# Reading a minibinder interface on peptide deformylase

The target is bacterial peptide deformylase, the enzyme that removes the formyl group from newly made proteins.

Target sequence: MAILPILQFPDPRLKEKSAPVTGVTAGVSAFIDDLLETMRAFPGCVGIAAPQIGNQSRIVAVDVSVHRRGGQEENHGLLVLVNPEILAMGGKQLVREGCMSVPDYTANVQRAQWVLVDALSREGKQVILEAIGFEAVAIQHEVDHLDGYLFLDRVSSIKTDLFRRKRYR

The binder is a 66-residue minibinder with two helices and an acidic tail.

Starting design: RSSREEREDLVEQLFQLIQLLDYYIAQGSSDKLIRETIEKMEKVIKKLDEGLPPDDDDDDGVDYYL

A model of the two together, with the target as the first chain:
């Protein structure tokens, strides 16, 4: 169990596509423990993807319930999604996003309002779930990391939608 | 007065460099070329962090990380 270093933009490893795992082995499960411990070490962190801590596997964690921004909407609490695939999505919402790998900026990013996701749970069982609102944003954000995208890649108006972030610790 | 325009110019440079980095990685460009692009991005990031007074109110309640 370890808190692992967060890779910082513009580290090129953040732009690499992560690979599926073949299943939730003991090694994958041990890494998931490290991923969750790392996520919980940073106040306000509601999501993290494996490549942000140097593991190029398709594994993400999301928990919007721990922050007031997501806690007022229906959500699934802690989600660990292994080999996640967004099967369908729709609607539009504009959300100010921030990321541990891009600590000095936030940006307005357009995301789908809802997503339908297929994944393995940390127990290795197939789950299919629908997420809405802020949880849907978090899932889309984390799945983007697995494909080598940062929220900076999704900004529609670079002149008006990128902001310097206040430093929160 | 021009601090907002200077910030906007730096932001535009940063986004152009992001696109260039994506292109070089996709093309399998040399490590040297990728590193040089990252170094340019780091310089722009430093200027955005250090040297320009913000015109905007950045008390926006964004205390979360996705």
């Amino acid at each position: 169990m370890a808190i692992l270093p967060i890779l910082q933009f513009p580290d090129p490893r953040l732009k690499e596509k992560s690979a599926p795992v073949t299943g939730v082995t003991a090694g994958v499960s041990a890494f998931i423990d490290d991923l969750l411990e790392t996520m919980r070490a940073f106040p306000g962190c509601v999501g993290i993807a494996a490549p942000q801590i140097g593991n190029q596997s398709r594994i993400v964690a999301v928990d919007v319930s721990v922050h007031r921004r997501g806690g007022q909407e229906e959500n699934h609490g802690l989600l660990v999604l292994v080999n996640p695939e967004i099967l369908a999505m729709g609607g539009k919402q504009l959300v100010r996003e921030g990321c541990m790998s891009v600590p000095d900026y936030t940006a307005n990013v357009q995301r789908a309002q809802w997503v339908l996701v297929d994944a393995l749970s940390r127990e290795g069982k197939q789950v299919i779930l629908e997420a809405i609102g802020f949880e849907a944003v978090a899932i889309q954000h984390e799945v983007d990391h697995l494909d080598g995208y940062l929220f900076l890649d999704r900004v529609s108006s670079i002149k008006t939608d990128l902001f310097r972030r206040k430093r929160y610790r | 007065r021009s601090s907002r325009e200077e910030r906007e110019d730096l932001v535009e440079q940063l986004f152009q460099l992001i696109q260039l980095l994506d292109y070089y990685i996709a093309q399998g460009s040399s490590d040297k070329l990728i590193r040089e692009t990252i170094e340019k991005m780091e310089k722009v990031i430093k200027k955005l962090d250090e040297g320009l007074p913000p015109d905007d109110d950045d008390d926006d309640g964004v205390d979360y990380y996705l």

The site includes a surface patch around target Phe9, Pro10 and Lys15, which faces the helices, and a pocket near target Phe134 and His141, which receives the tail's tip. All structures and binding effects here are computed, not measured. Each mutant is made from the working design, the best so far, and compared with it. Replaced residues always belong to the binder.

## The first helix and target Lys15

Problem: Ile18 rests against target Phe9 and Leu152. What follows from Ile18 to Asn?

Solution: Predicted affinity is higher, and Asn18 joins the working design. It gives up Leu152, keeps Phe9 and hydrogen-bonds to target Lys15. A small amide probably suits this partly polar spot better than a hydrocarbon.

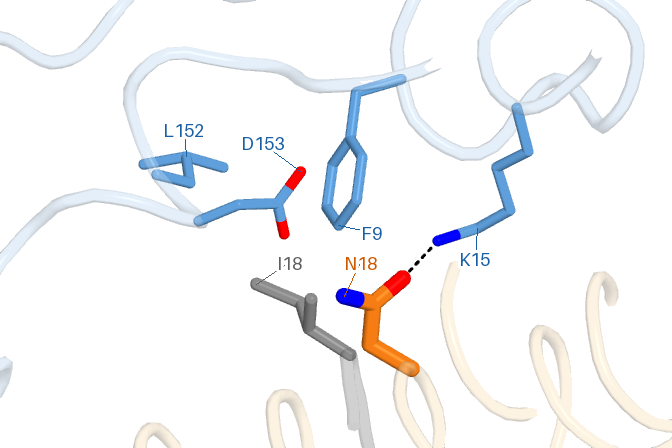
Ile18 to Asn near target Phe9, Lys15, Leu152 and Asp153, with the old side chain gray, the new one orange and the target's residues blue. Dashes in these pictures mark polar contacts in a single prediction; some don't hold up in repeat predictions, and the text doesn't count them.

Problem: Asn18 touches target Phe9 and bonds to Lys15. How does Asn18 to Glu fare?

Solution: It is disfavored by the calculation, and Asn18 stays. The binder cannot be placed reliably, so the new contacts are unknown. A longer, negative side chain may be unwelcome near target Asp153.

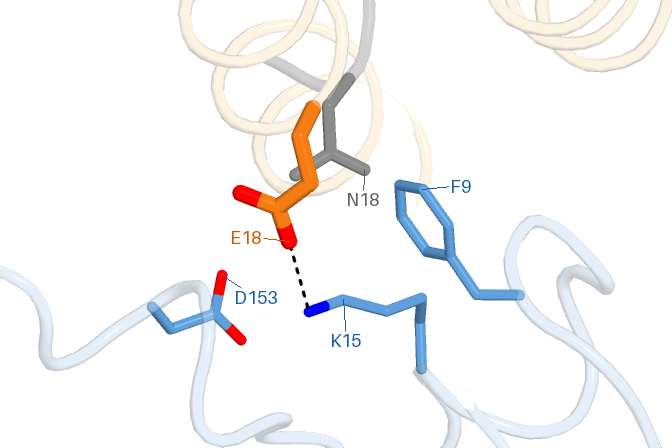
Asn18 to Glu, with target Phe9, Lys15 and Asp153.

Problem: Asp22 lies against target Lys15 and forms a salt bridge with it. What does Asp22 to Ser do?

Solution: The modelled interaction gets stronger, and Ser22 is kept. Serine holds Lys15 through a hydrogen bond. It may help by engaging the lysine without bringing negative charge near target Asp153.

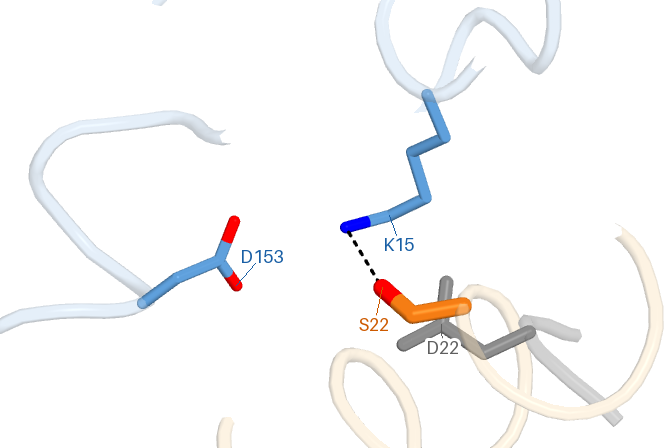
Asp22 to Ser, with target Lys15 and Asp153.

## The tail and the second helix

Problem: Ser22 bonds to target Lys15, Ile45 touches Phe9 and Pro10, and Asp63 engages His67 and Arg68. Leu66 sits among target Glu97, Phe134, Ala138 and His141. What happens with Ser22 to Asp, Ile45 to Trp, Asp63 to Phe and Leu66 to Thr together?

Solution: The mutant comes out far behind in the prediction and is discarded. No trustworthy binding arrangement emerges. Threonine may underfill the pocket, or the new rings may crowd their neighbors, but no single replacement can be blamed.

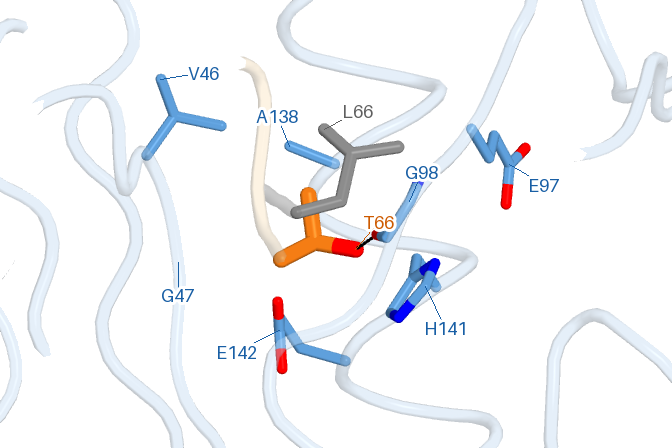
Leu66 to Thr, with target residues including Glu97, Gly98, Ala138 and His141.

Problem: Asp63 hydrogen-bonds to target His67 and pairs with Arg68. What is the effect of Asp63 to Trp alone?

Solution: It is computed to be unfavorable, so Asp63 remains. Tryptophan leans on His67 but makes neither polar link. This basic edge of the target likely prefers a small polar residue to a bulky ring.

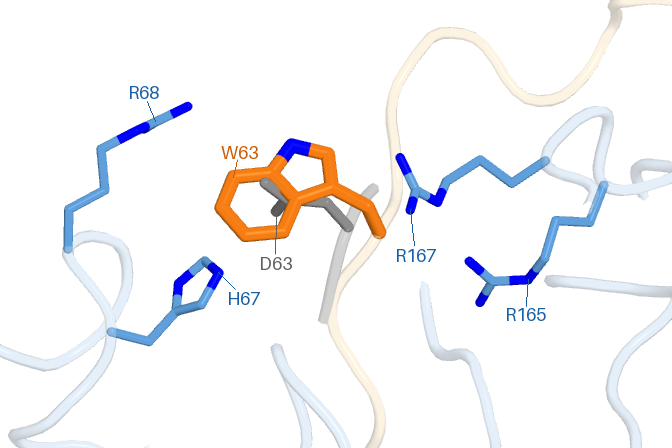
Asp63 to Trp, with target His67, Arg68, Arg165 and Arg167.

Problem: Asp58 only grazes target Lys166. What comes of Asp58 to Thr?

Solution: Predicted affinity is about the same, and the replacement is not adopted. Threonine finds no lasting partner, and the aspartate apparently contributes little.

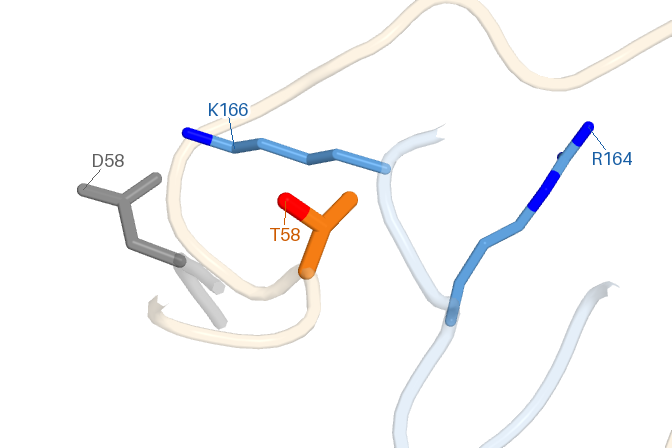
Asp58 to Thr near target Arg164 and Lys166, with the old binder overlaid on the new pose.

Problem: Asp49 sits close to target Asp104, a like charge. How does Asp49 to Met compare?

Solution: The modelled interaction gets weaker, and Asp49 stays. Methionine touches target Asp104 and Arg164, and its backbone bonds to Arg164. These contacts do not explain the loss, though an acid near that arginine may be worth more than relief from repulsion.

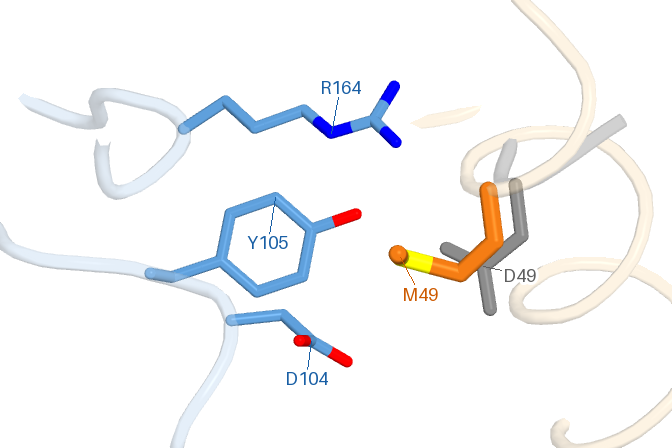
Asp49 to Met, with target Asp104, Tyr105 and Arg164.

Problem: Ile45 lies against target Phe9 and Pro10. What does Ile45 to Met do?

Solution: The prediction is essentially unchanged, so Ile45 is retained. Methionine covers the same residues, suggesting that this nonpolar patch accepts either shape.

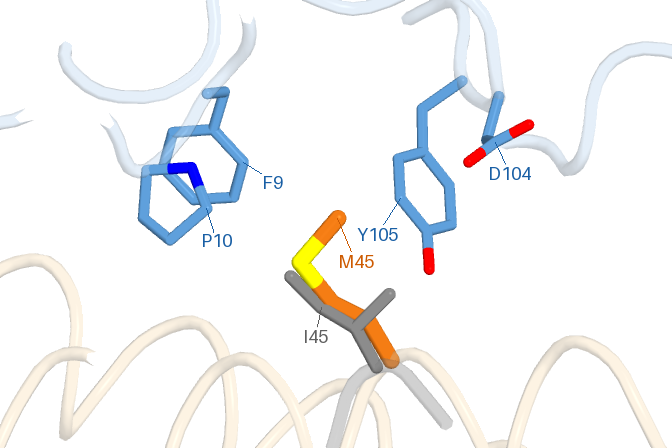
Ile45 to Met, with target Phe9, Pro10, Asp104 and Tyr105.

Problem: Ile38 touches target Pro12, Glu42 touches Pro10, and Ile45 meets Phe9 and Pro10. What about Ile38 to Val, Glu42 to Lys and Ile45 to Met together?

Solution: The combination is favored by the calculation, and all three are carried forward. Each keeps its partners, while binder Ile34 reaches target Pro12 and binder Asp63 loses its salt bridge to target Arg68. Met45 alone makes no difference, so the other replacements probably matter, perhaps by reseating the helix.

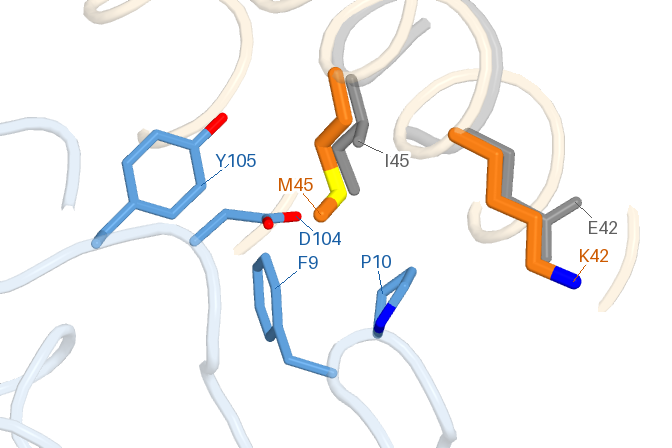
Ile45 to Met and Glu42 to Lys, with target Phe9, Pro10, Asp104 and Tyr105.

Problem: Arg7 has no stable partner, Met45 covers target Phe9 and Pro10, and Asp59 brushes Arg164 and Lys166. What follows from Arg7 to Glu, Met45 to Ile and Asp59 to Ala?

Solution: The mutant comes out level in the prediction, and none is kept. Glu7 forms a salt bridge with target Arg164, Ile45 touches the same patch, and Ala59 skims Arg96. An exposed salt bridge may add little, or the effects may cancel.

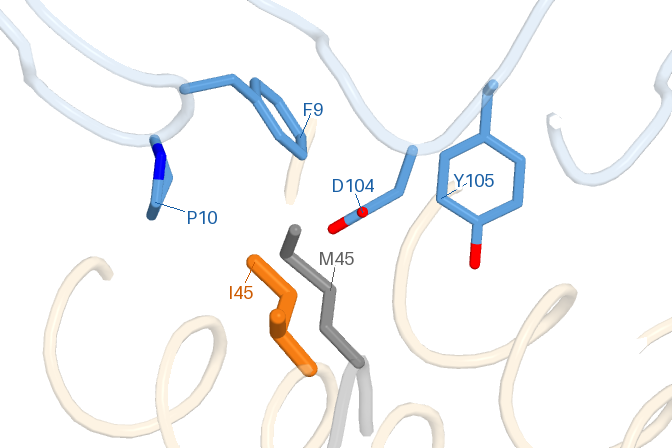
Met45 to Ile, with target Phe9, Pro10, Asp104 and Tyr105.

## Around the target's arginines

Problem: Val62 contacts target Arg96 and Thr106, and its backbone bonds to Arg165. How does Val62 to Trp fare?

Solution: It is computed to be neutral, and Val62 stays. Tryptophan retains only Arg96, while binder Tyr64 gains a hydrogen bond to target Arg69. The position seems to have room for bulk without rewarding it.

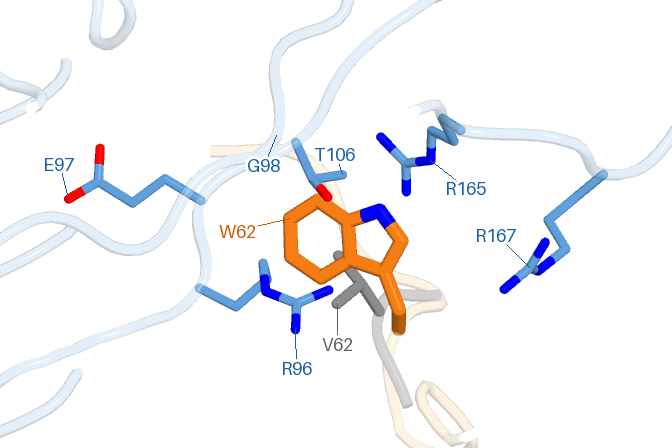
Val62 to Trp, with target residues including Arg96, Thr106 and Arg165.

Problem: In the working design, Asp49 now forms a salt bridge with target Arg164. What does Asp49 to Glu change?

Solution: Predicted affinity hardly moves, and Asp49 remains. Glutamate makes only glancing contact with Arg164. Given the methionine result, negative charge here may count for more than an exact pairing.

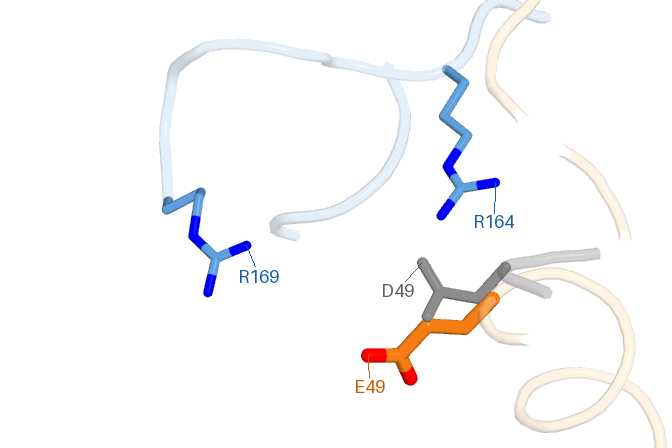
Asp49 to Glu, with target Arg164 and Arg169.

Problem: Arg7 lacks a steady partner, and Asp63 bonds to target His67. Tyr64 touches target His67, Arg69 and Phe134 and bonds to Arg96 and Arg165. Tyr65 meets target Cys99, Met100 and Arg165, with backbone bonds to Gly44 and Val46. What results from Arg7 to Lys, Asp63 to Asn, Tyr64 to Phe and Tyr65 to Phe?

Solution: The calculation shows no clear preference, and the working design stands. Lys7 stays unengaged, and Asn63 bonds to His67 through its backbone. Phe64 keeps only His67 and Phe134, while Phe65 preserves the tyrosine's contacts and adds target Cys45. The rings probably matter more than their hydroxyls.

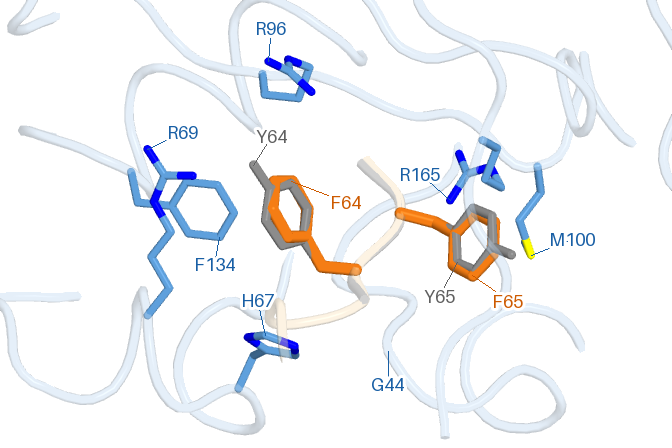
Tyr65 to Phe and Tyr64 to Phe, with target residues including Gly44, His67, Met100 and Phe134.

Problem: Asp58 now rests against target Lys166. What does Asp58 to Thr do in this setting?

Solution: The modelled interaction is about as strong as before, and Asp58 stays. Threonine just brushes Lys166, so that contact appears dispensable.

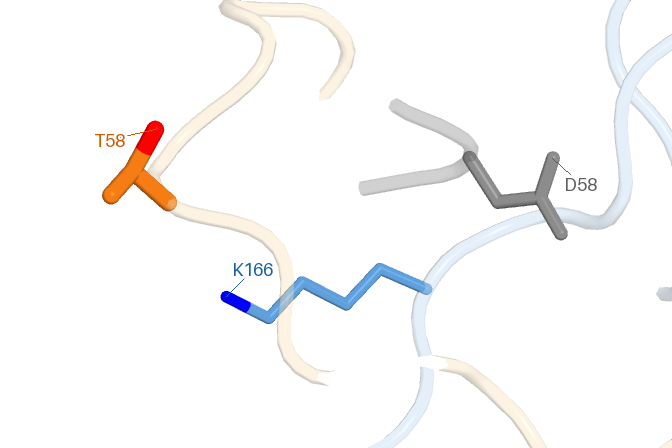
Asp58 to Thr near target Lys166, with the old binder overlaid on the new pose.

Problem: Asp56 has no persistent contact with the target. What is the effect of Asp56 to Ala?

Solution: Predicted affinity holds steady, and alanine is not adopted. It also finds no partner, as expected if this side chain faces solvent.

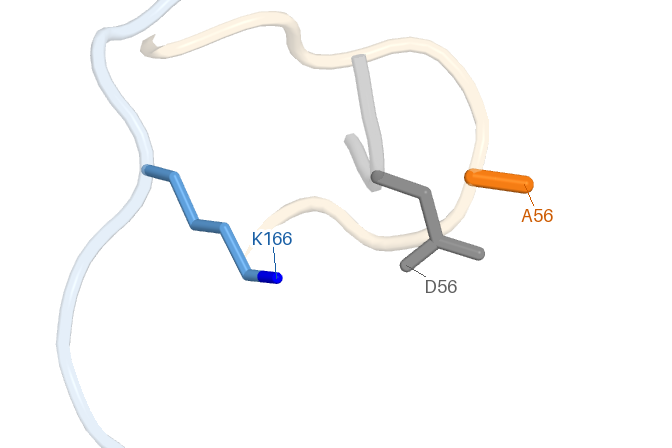
Asp56 to Ala, with target Lys166.

## Across the helices and tail

Problem: Ser22 bonds to target Lys15, Asp57 grazes Arg96, and Val62 engages Arg96, Thr106 and Arg165. How do Ser22 to Asp, Asp57 to Leu and Val62 to Asp fare together?

Solution: The prediction is a tie, and all three are dropped. Asp22 regains its salt bridge but lies near target Asp153. Leu57 leans on Arg96 and makes a backbone bond to target Lys166, while Asp62 only skims His67 and Arg68. Gains and losses may offset each other.

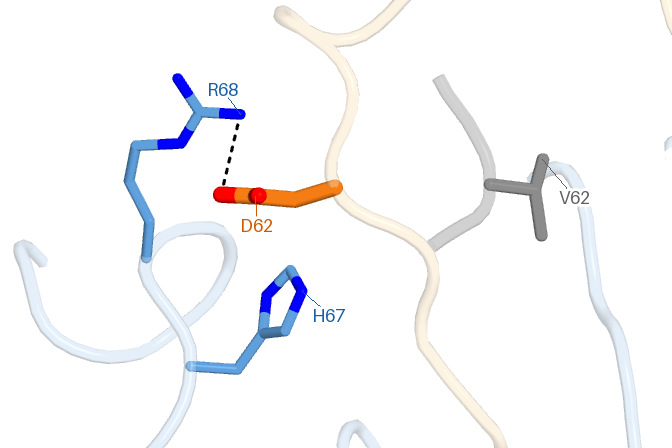
Val62 to Asp near target His67 and Arg68, with the old binder overlaid on the new pose.

Problem: Ile25 sits against target Pro12 and Lys15. What follows from Ile25 to Val?

Solution: The mutant comes out ahead in the prediction, and Val25 is kept. It holds both contacts and adds target Glu16, while binder Leu21 reaches target Pro10 and Pro12. The smaller side chain likely lets the helix settle closer.

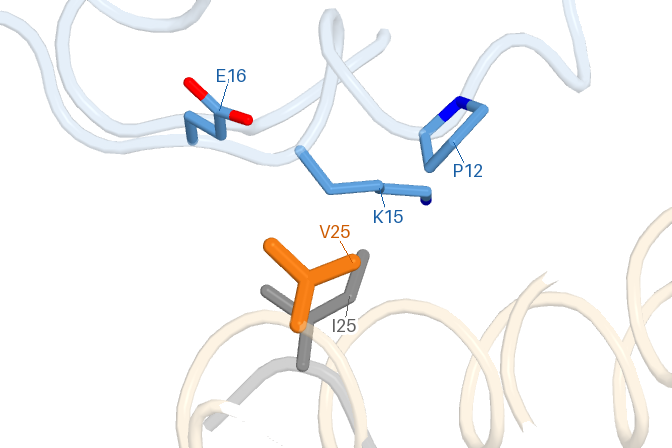
Ile25 to Val, with target Pro12, Lys15 and Glu16.

Problem: Gln19, Glu50 and Gly61 have no steady partners, and Asp58 now brushes target Arg96. What comes of Gln19 to Arg, Glu50 to Pro, Asp58 to Thr and Gly61 to Pro?

Solution: The set is computed to be favorable, and all four are kept. Only Pro61 engages the target steadily, through a backbone bond to Arg68. Binder Met45 and Leu52 gain contact with target Tyr105, and Leu52 also meets Leu162. The prolines may stiffen the tail in a useful shape, but their contribution is not isolated.

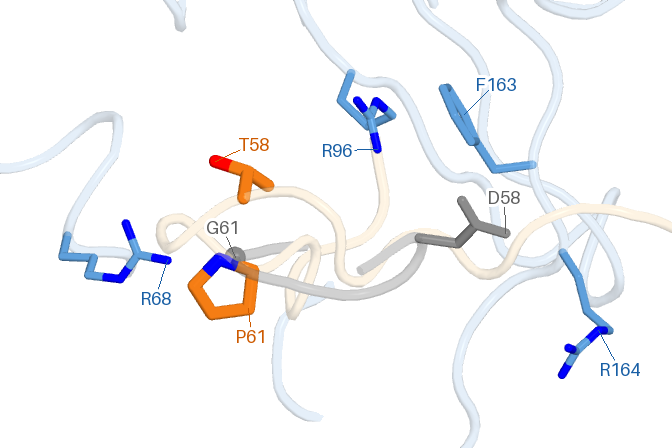
Gly61 to Pro and Asp58 to Thr, with target Arg68, Arg96, Phe163 and Arg164.

## What the target wants

This last mutant is the best overall, far ahead of the start in the prediction and with a confidently modelled interface.

Final design: RSSREEREDLVEQLFQLNRLLSYYVAQGSSDKLIRETVEKMKKVMKKLDPGLPPDDDTDDPVDYYL

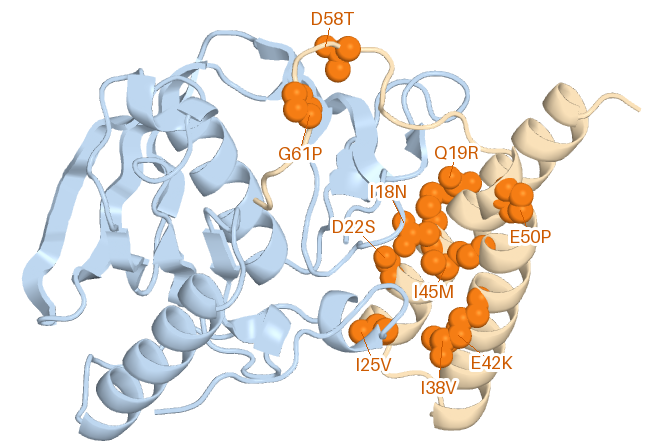
The whole final complex, with the target pale blue, the binder pale orange and side chains that differ from the start as orange spheres.

On the first helix, the predictions favor small, neutral hydrogen-bonding residues, Asn18 and Ser22, beside target Lys15 and Asp153, with a compact Val25 beyond them. Binder Leu14, Phe15, Leu21, Val38 and Met45 supply nonpolar cover for target Phe9, Pro10, Pro12, Tyr105 and Leu152. Position 45 accepts isoleucine or methionine.

In the tail, the favored design keeps aromatic rings at 64 and 65 and Leu66 in the pocket by target Phe134 and His141, secured by backbone hydrogen bonds, although these positions are never tested singly. The predictions also favor an acid at 49, a small polar residue at 63 and, as part of a group, prolines at 50 and 61. Positions 56, 58 and 62 appear tolerant.

The calculations argue against glutamate at 18, methionine at 49 and tryptophan at 63, and most strongly against the combination that pairs Thr66 and Asp22 with bulky rings at 45 and 63.